A cysteine sits among the helices of the site considered here, on the mobilization protein from Dysgonomonas. Its partner is a 65-residue minibinder.

Target sequence: MIEYRKKGGRPKKDFGQKKTYRINIKLITEEYYSLIAKVKNTKTTISDFVRDCLKKGYVKERITVEQLDYIRKLCGMANNLNQIARQANTQGYSNVAIEFQTMAERIDNVIKQLEQ

Starting binder: MSERARRAVAELREAAEHPEFFTDREILRRLANAFREVARSIVEGKATPEEIEEFNRLINENFAQ

Predicted starting complex, target first:
């Protein structure tokens, strides 16, 4: 007669299939309302939002149409930086300084909007 | 490049190499800051062509369309 012996060690269950663990965190008021606003912007539940963040390793935030437009402008300027540097070398840095100041002001606006 | 520009580019590269550790908002902040500091270095005459080309490569490989 072959004796069946139960192996020690626990069965491996897919942890992600059963939601059995709870975490507790404490948030200050500003953090709490920021979280609620972000959840509403994503149109998910708080629990689903947090689980998605854990799976992806970062918090998803929606950017505004205006901020997306600034990104597109910034990326386009990268393609022109060498042309701008050659123009400055040929014509002098003072001849391009106003264009760079205007670009710097636009970039500062993007940074300010992101830091609100 | 100025010291501020080198630091800004390094912060952007970190986010580009490890995007899973940064929010889209933080990546964008680092991108915008790097453009500002590199552009300032160009206007001040402190950026070499090699540094500008390296920055353009970073942008084109990670953030362009």
């Amino acid at each position: 007669m072959i004796e069946y012996r139960k192996k020690g060690g626990r069965p491996k269950k897919d942890f992600g299939q059963k939601k059995t663990y709870r975490i507790n965190i404490k948030l200050i008021t500003e953090e709490y309302y920021s979280l609620i606003a972000k959840v509403k912007n994503t149109k998910t539940t708080i629990s689903d939002f947090v689980r998605d963040c854990l799976k992806k390793g970062y918090v998803k935030e929606r950017i505004t149409v205006e901020q997306l437009d600034y990104i597109r402008k910034l990326c386009g300027m990268a393609n022109n930086l060498n042309q701008i540097a050659r123009q400055a070398n040929t014509q002098g840095y003072s001849n391009v300084a106003i264009e760079f100041q205007t670009m710097a002001e636009r970039i500062d606006n993007v940074i300010k909007q992101l830091e609100q | 490049m100025s010291e501020r520009a080198r630091r800004a580019v390094a912060e952007l590269r970190e986010a580009a190499e490890h995007p899973e550790f940064f929010t889209d908002r933080e990546i964008l902040r680092r991108l915008a800051n790097a453009f500002r500091e590199v552009a300032r270095s160009i206007v001040e005459g402190k950026a070499t062509p090699e540094e500008i080309e390296e920055f353009n490569r970073l942008i084109n490989e990670n953030f362009a369309q």

Every structure and effect described here comes from computational prediction, not measurement. Each design adds mutations to the best binder so far, called the incumbent.

Once E53D is in the sequence, predicted affinity is essentially unchanged. The mutation shortens an acidic side chain on binder helix 3, but neither version can be placed reliably on the target, so there are no contacts to compare. The starting binder remains the incumbent.

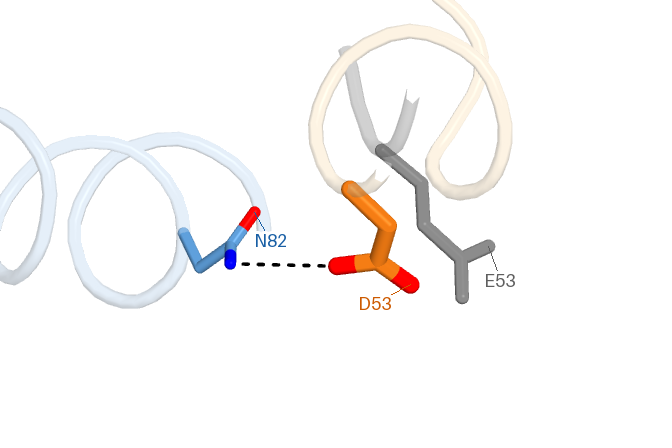
E53D near target N82, with the old side chain gray, the new one orange and target residues blue. Each close-up shows one of several predicted models, with close polar atoms joined by dashes; a bond that most other predictions lack is treated as absent in the text.

The complex bearing D24W is predicted to be far tighter than the incumbent's. A defined pose emerges, with the helix 2 tryptophan against target K60, E61, I63 and I71 and hydrogen-bonded to the target's E61 backbone. Its broad ring plausibly supplies an anchor that a small, charged aspartate cannot. This design becomes the incumbent.

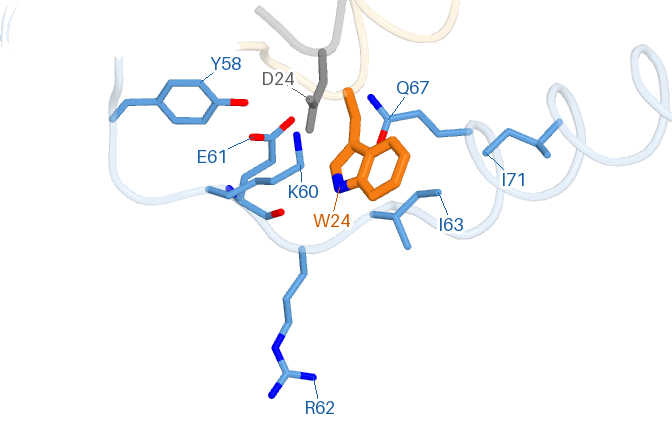
D24W among target K60, E61, I63 and I71.

The model estimates that F21R+N56V boosts binding. Valine trades a hydrogen bond to target N82 for packing against target N79 and N82. In the binder's loop, F21 rested on target K56, whereas arginine only grazes target Y58. The pose also shifts, bringing binder W24 onto target L68 and binder L28 onto target I107. Neither mutation can be credited alone, and both are kept.

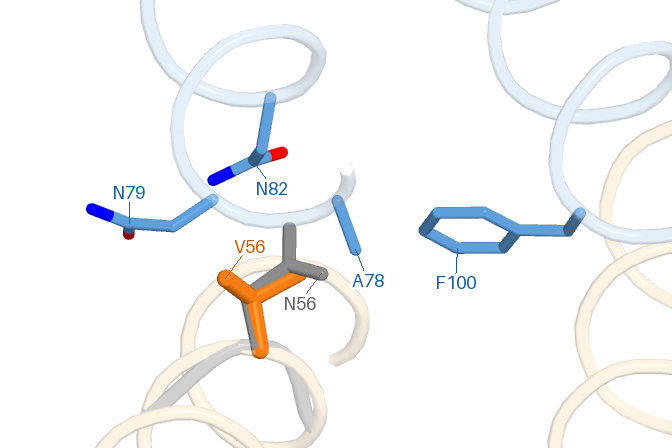
N56V near target N79 and N82, with the old binder overlaid on the new pose.

T23Y+V43N makes predicted binding weaker. Threonine lies against target Y58 and E61, but tyrosine finds no lasting partner, and binder P19 and W24 lose contacts with target K60. Binder position 43 only brushes target A97 either way, so the disturbed loop is the likelier cause.

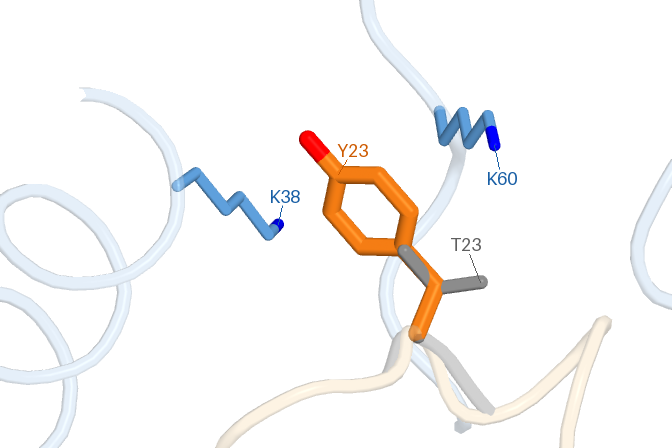
T23Y with target K38 and K60, the old binder overlaid on the new pose.

With E53Q, modelled binding holds steady. Removing the charge removes a salt bridge to target R86, leaving glutamine to skim target N82 and R86. That ion pair apparently contributes little, and the incumbent stays.

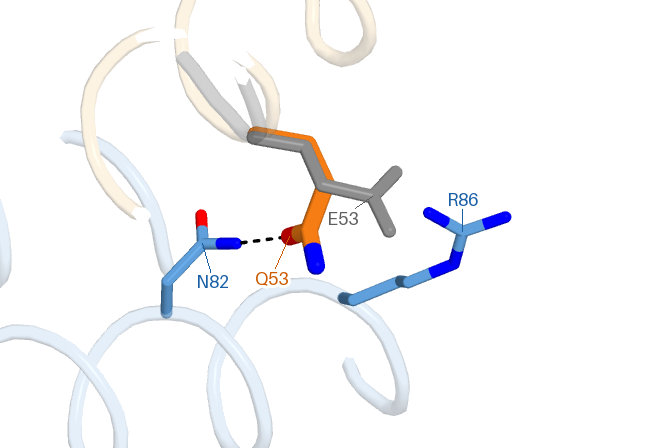
E53Q beside target N82 and R86.

Once W24F is in place, expected affinity is lower. The smaller ring keeps target I63 but leaves target K60 and L68 for Q67, I71 and L114. Backbone hydrogen bonds from neighbouring binder residues to target K60 and E61 disappear, suggesting that tryptophan helps align the two backbones in a way phenylalanine does not.

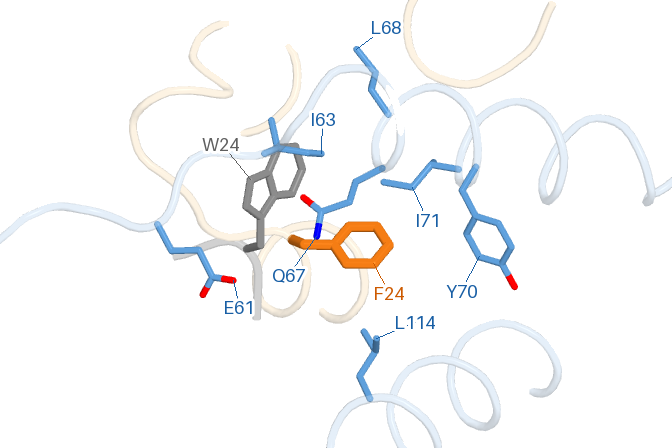
W24F among target I63, Q67, I71 and L114.

The complex carrying R25T+N60S is predicted to be tighter. Threonine keeps the backbone hydrogen bond to target E61 and replaces arginine's salt bridge with a hydrogen bond to the same residue. A short polar side chain may suit this close approach better than a long, flexible one. Binder position 60 hardly reaches target N79 before or after, though its share cannot be separated. Both mutations join the incumbent.

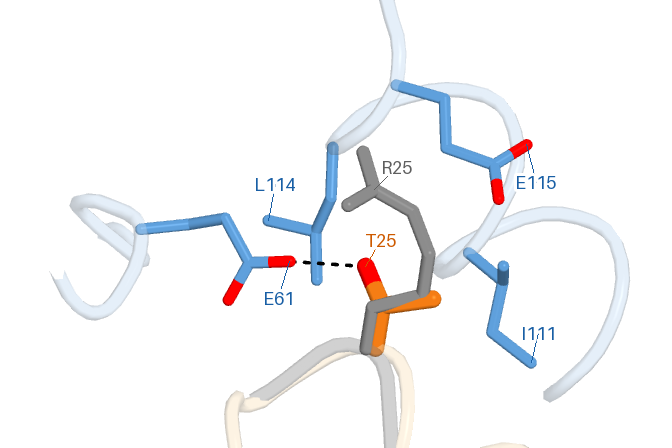
R25T near target E61, I111, L114 and E115.

The model estimates that L28F+I52L leaves binding about the same. Phenylalanine retains target I71 and I111 and exchanges target I107 for I63, V110 and L114, while either residue at binder position 52 rests on target Y93. One hydrophobic arrangement seems as good as the other, and neither mutation is kept.

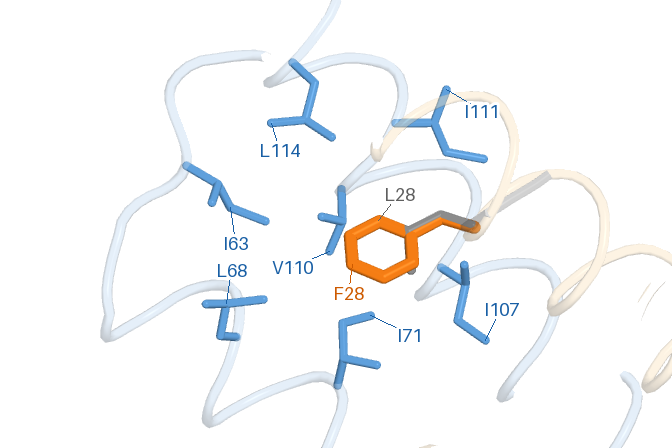
L28F among target I63, I71, I107, V110, I111 and L114.

A32V+V56A makes computed binding weaker. The added bulk at binder position 32, already against target A104 and I107, reaches the charged target D108, while alanine at binder position 56 loses target N79. Crowding at one spot, thinner packing at the other, or both could be responsible.

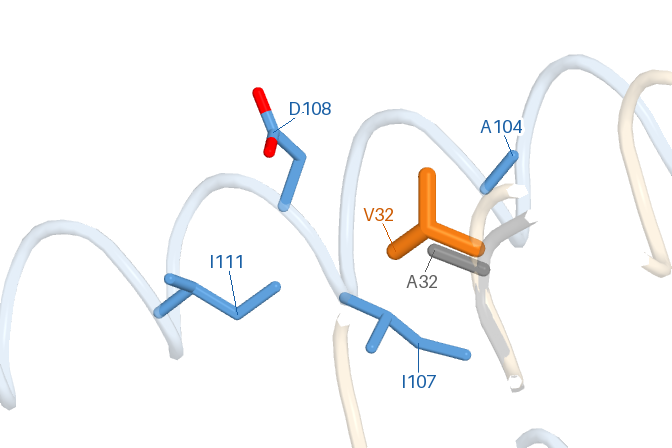
A32V facing target A104, I107 and D108.

With T25R+A39K, predicted binding deteriorates sharply. Arginine regains its salt bridge to target E61, but threonine's hydrogen bonds are gone, including the backbone one. Lysine leaves target F100 for Q101, and binder L31 and F35 come off target C75. A long, charged residue where alanine fitted may disturb the seating of helix 2, adding to any cost of the reversal.

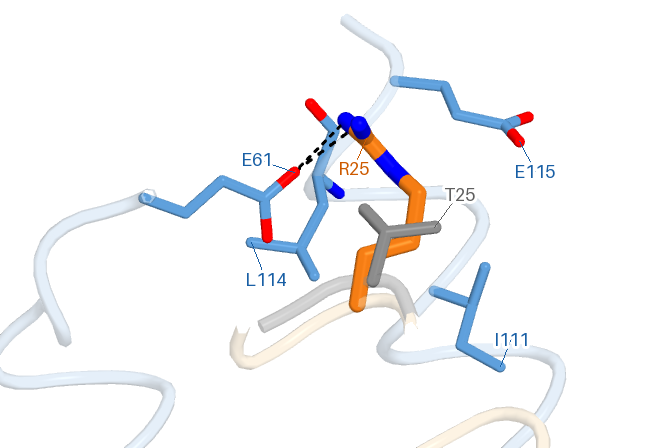
T25R near target E61, L114 and E115.

Once P19E+A32Y is introduced, expected affinity is far lower, and no reliable pose remains. Proline had a backbone hydrogen bond to target K60, and alanine sat against target A104 and I107. Tyrosine probably cannot fit between these helices, although losing the loop's rigid proline may also matter.

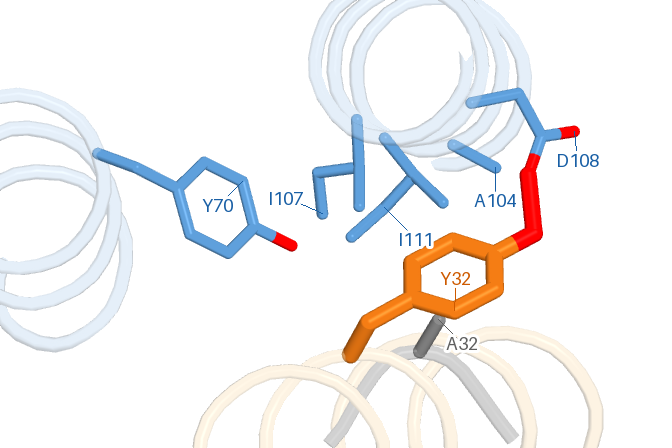
A32Y with target A104, I107, D108 and I111.

The complex bearing F63M+Q65W is predicted to be about as tight as the incumbent's. The terminal tryptophan spreads over target L68, I71, R72 and C75, where glutamine merely grazed R72. However, methionine gives up phenylalanine's contact with target C75, which binder F35 and A64 also lose. Gains and losses may cancel, and the incumbent stands.

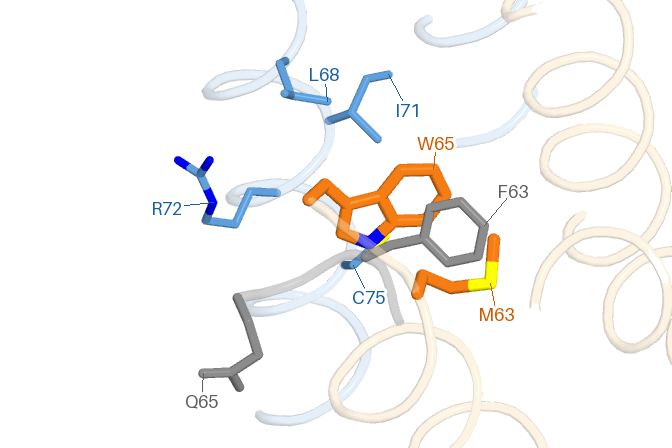
F63M+Q65W by target L68, I71, R72 and C75, the old binder overlaid on the new pose.

The model estimates that L31Q+I59F greatly diminishes binding. Both original side chains cover target C75, and neither replacement does. Polar glutamine keeps only a trace of leucine's contact with target I107, while phenylalanine lies against target A78 and M103. Binder F35 leaves the cysteine too, suggesting that the hydrophobic centre of the interface is disrupted.

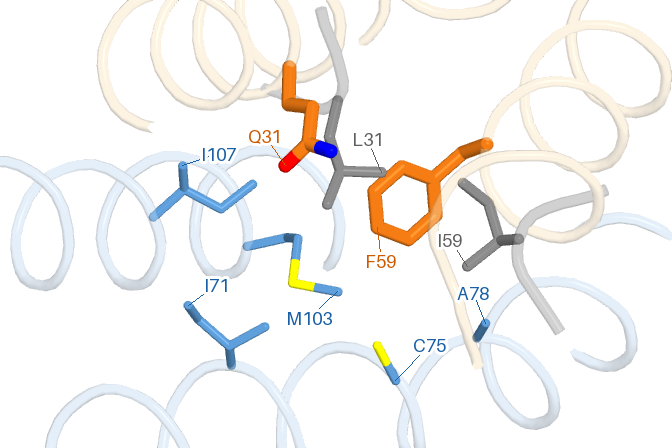
L31Q+I59F around target C75, A78, M103 and I107.

W24D+A39Q makes modelled binding weaker. Aspartate retains only target I63 from tryptophan's packing partners and brings a negative charge near target E61, while the binder's loop loses its backbone hydrogen bonds to target K60. Glutamine keeps alanine's contacts and adds target Q101, so suspicion falls mainly on the missing ring.

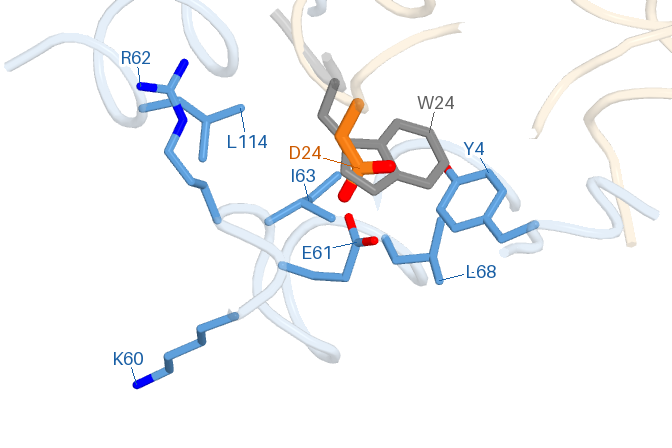
W24D near target K60, E61, I63 and L68.

With V56Y+F63Q, predicted binding deteriorates. Both new residues hydrogen-bond to the target backbone, tyrosine at A78 and N82 and glutamine at R72. Yet binder L31 and F35 lose target C75, and binder A39 loses target F100. The new polar bonds apparently fail to repay the lost central packing.

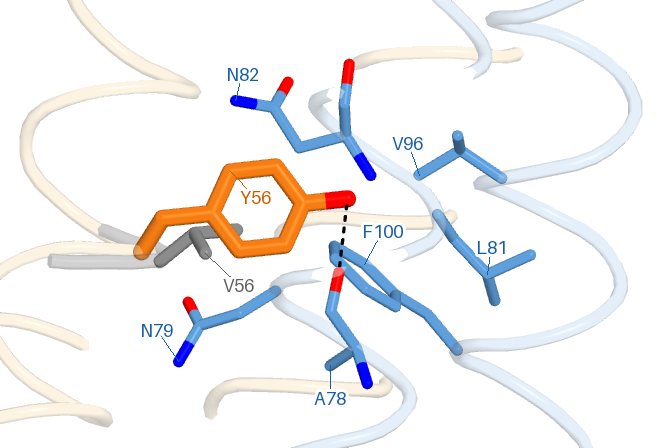
V56Y among target A78, N79, N82 and F100.

Once V43A+I52V is in the sequence, computed affinity is about the same. Binder position 43 remains barely within reach of target A97, and the shorter valine still meets target Y93. This end of the interface seems to tolerate trimming, but the incumbent is retained.

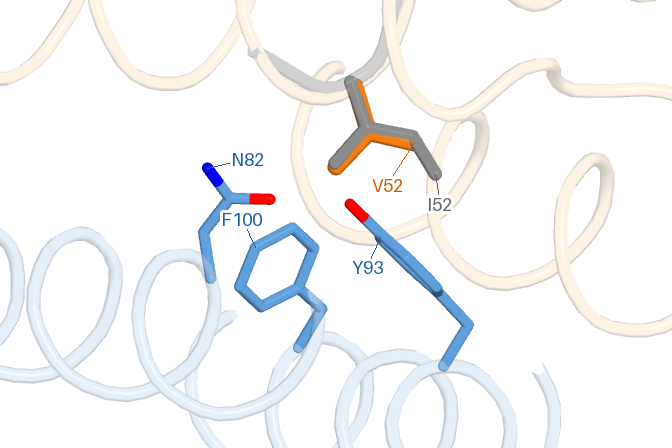
I52V near target N82, Y93 and F100.

The complex carrying R36L+A64D is predicted to be looser. Leucine touches target A104 and I107 but cannot replace arginine's salt bridge to target D108, and aspartate abandons alanine's contact with target C75. The pose shifts, and binder T25 loses its backbone bond to target E61. Either mutation could be responsible.

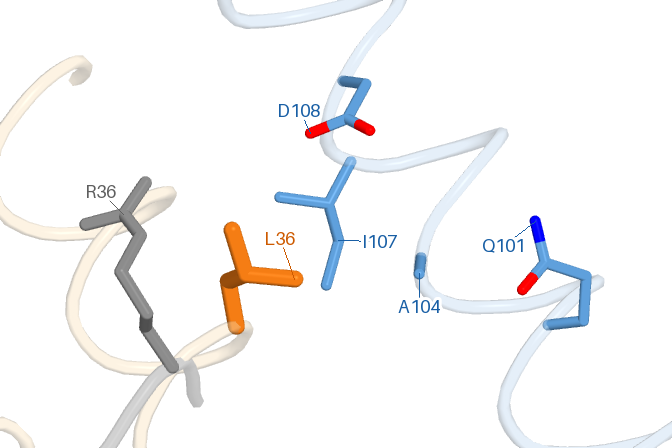
R36L facing target A104, I107 and D108.

The model estimates that W24D alone diminishes binding. Aspartate again holds only target I63, and the backbone hydrogen bonds to target K60 and E61 are lost. Removing the ring is therefore enough to do harm without A39Q, which supports its role as an anchor for the neighbouring backbone.

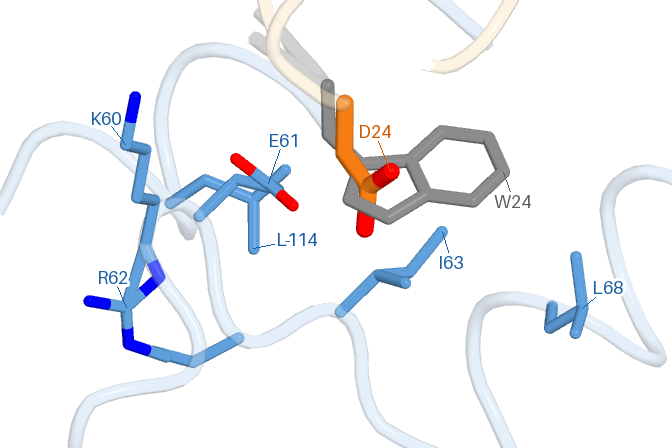
W24D with target K60, E61, I63 and L68.

R36M+A64M makes predicted binding weaker. Binder M36 keeps target A104 but forfeits the salt bridge to target D108, while binder M64 lies on target C75 and G76. Binder L31 and F35 lose the cysteine. Both designs lacking binder R36 fare worse, hinting that its charge matters, but both also replace binder A64.

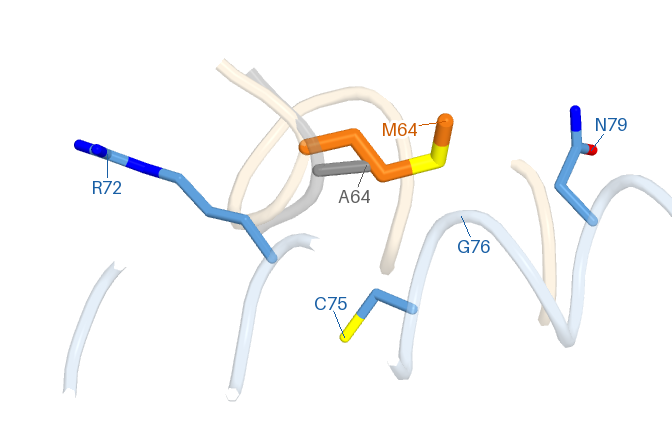
A64M beside target R72, C75, G76 and N79.

The best design overall carries F21R+D24W+R25T+N56V+N60S. It has a confidently modelled interface and is predicted to bind far better than the starting binder.

Final sequence: MSERARRAVAELREAAEHPERFTWTEILRRLANAFREVARSIVEGKATPEEIEEFVRLISENFAQ

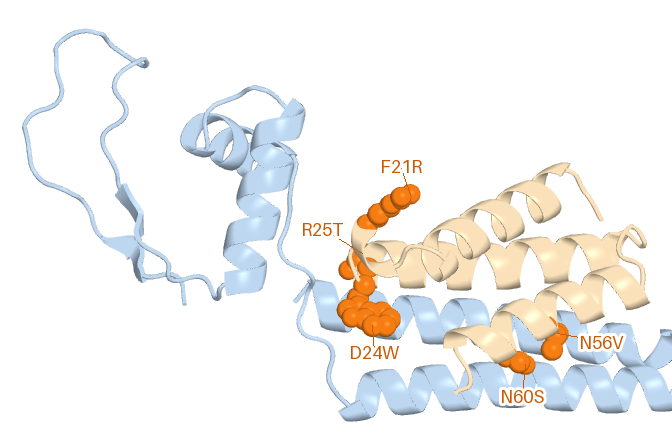
The final complex, with the target pale blue, the binder pale orange and mutated side chains as orange spheres.

The predictions favor, most clearly, tryptophan at binder position 24, set against target K60, I63 and L68. Around it, binder P19, F22 and a short polar T25 form backbone hydrogen bonds with the target's K60 and E61. In the centre, they favor hydrophobic side chains: binder L31, F35, I59 and F63 around target C75, and leucine or phenylalanine at binder position 28 against target I71 and I111.

Paired mutations suggest, less firmly, keeping alanine at binder positions 32, 39 and 64, a compact valine at 56, and arginine at 36 opposite target D108. Binder positions 43, 52 and 53 tolerate conservative changes. The things to avoid are a smaller or acidic replacement for the tryptophan, bulk where the helices meet closely, and polar substitutions that cost packing around the target's cysteine.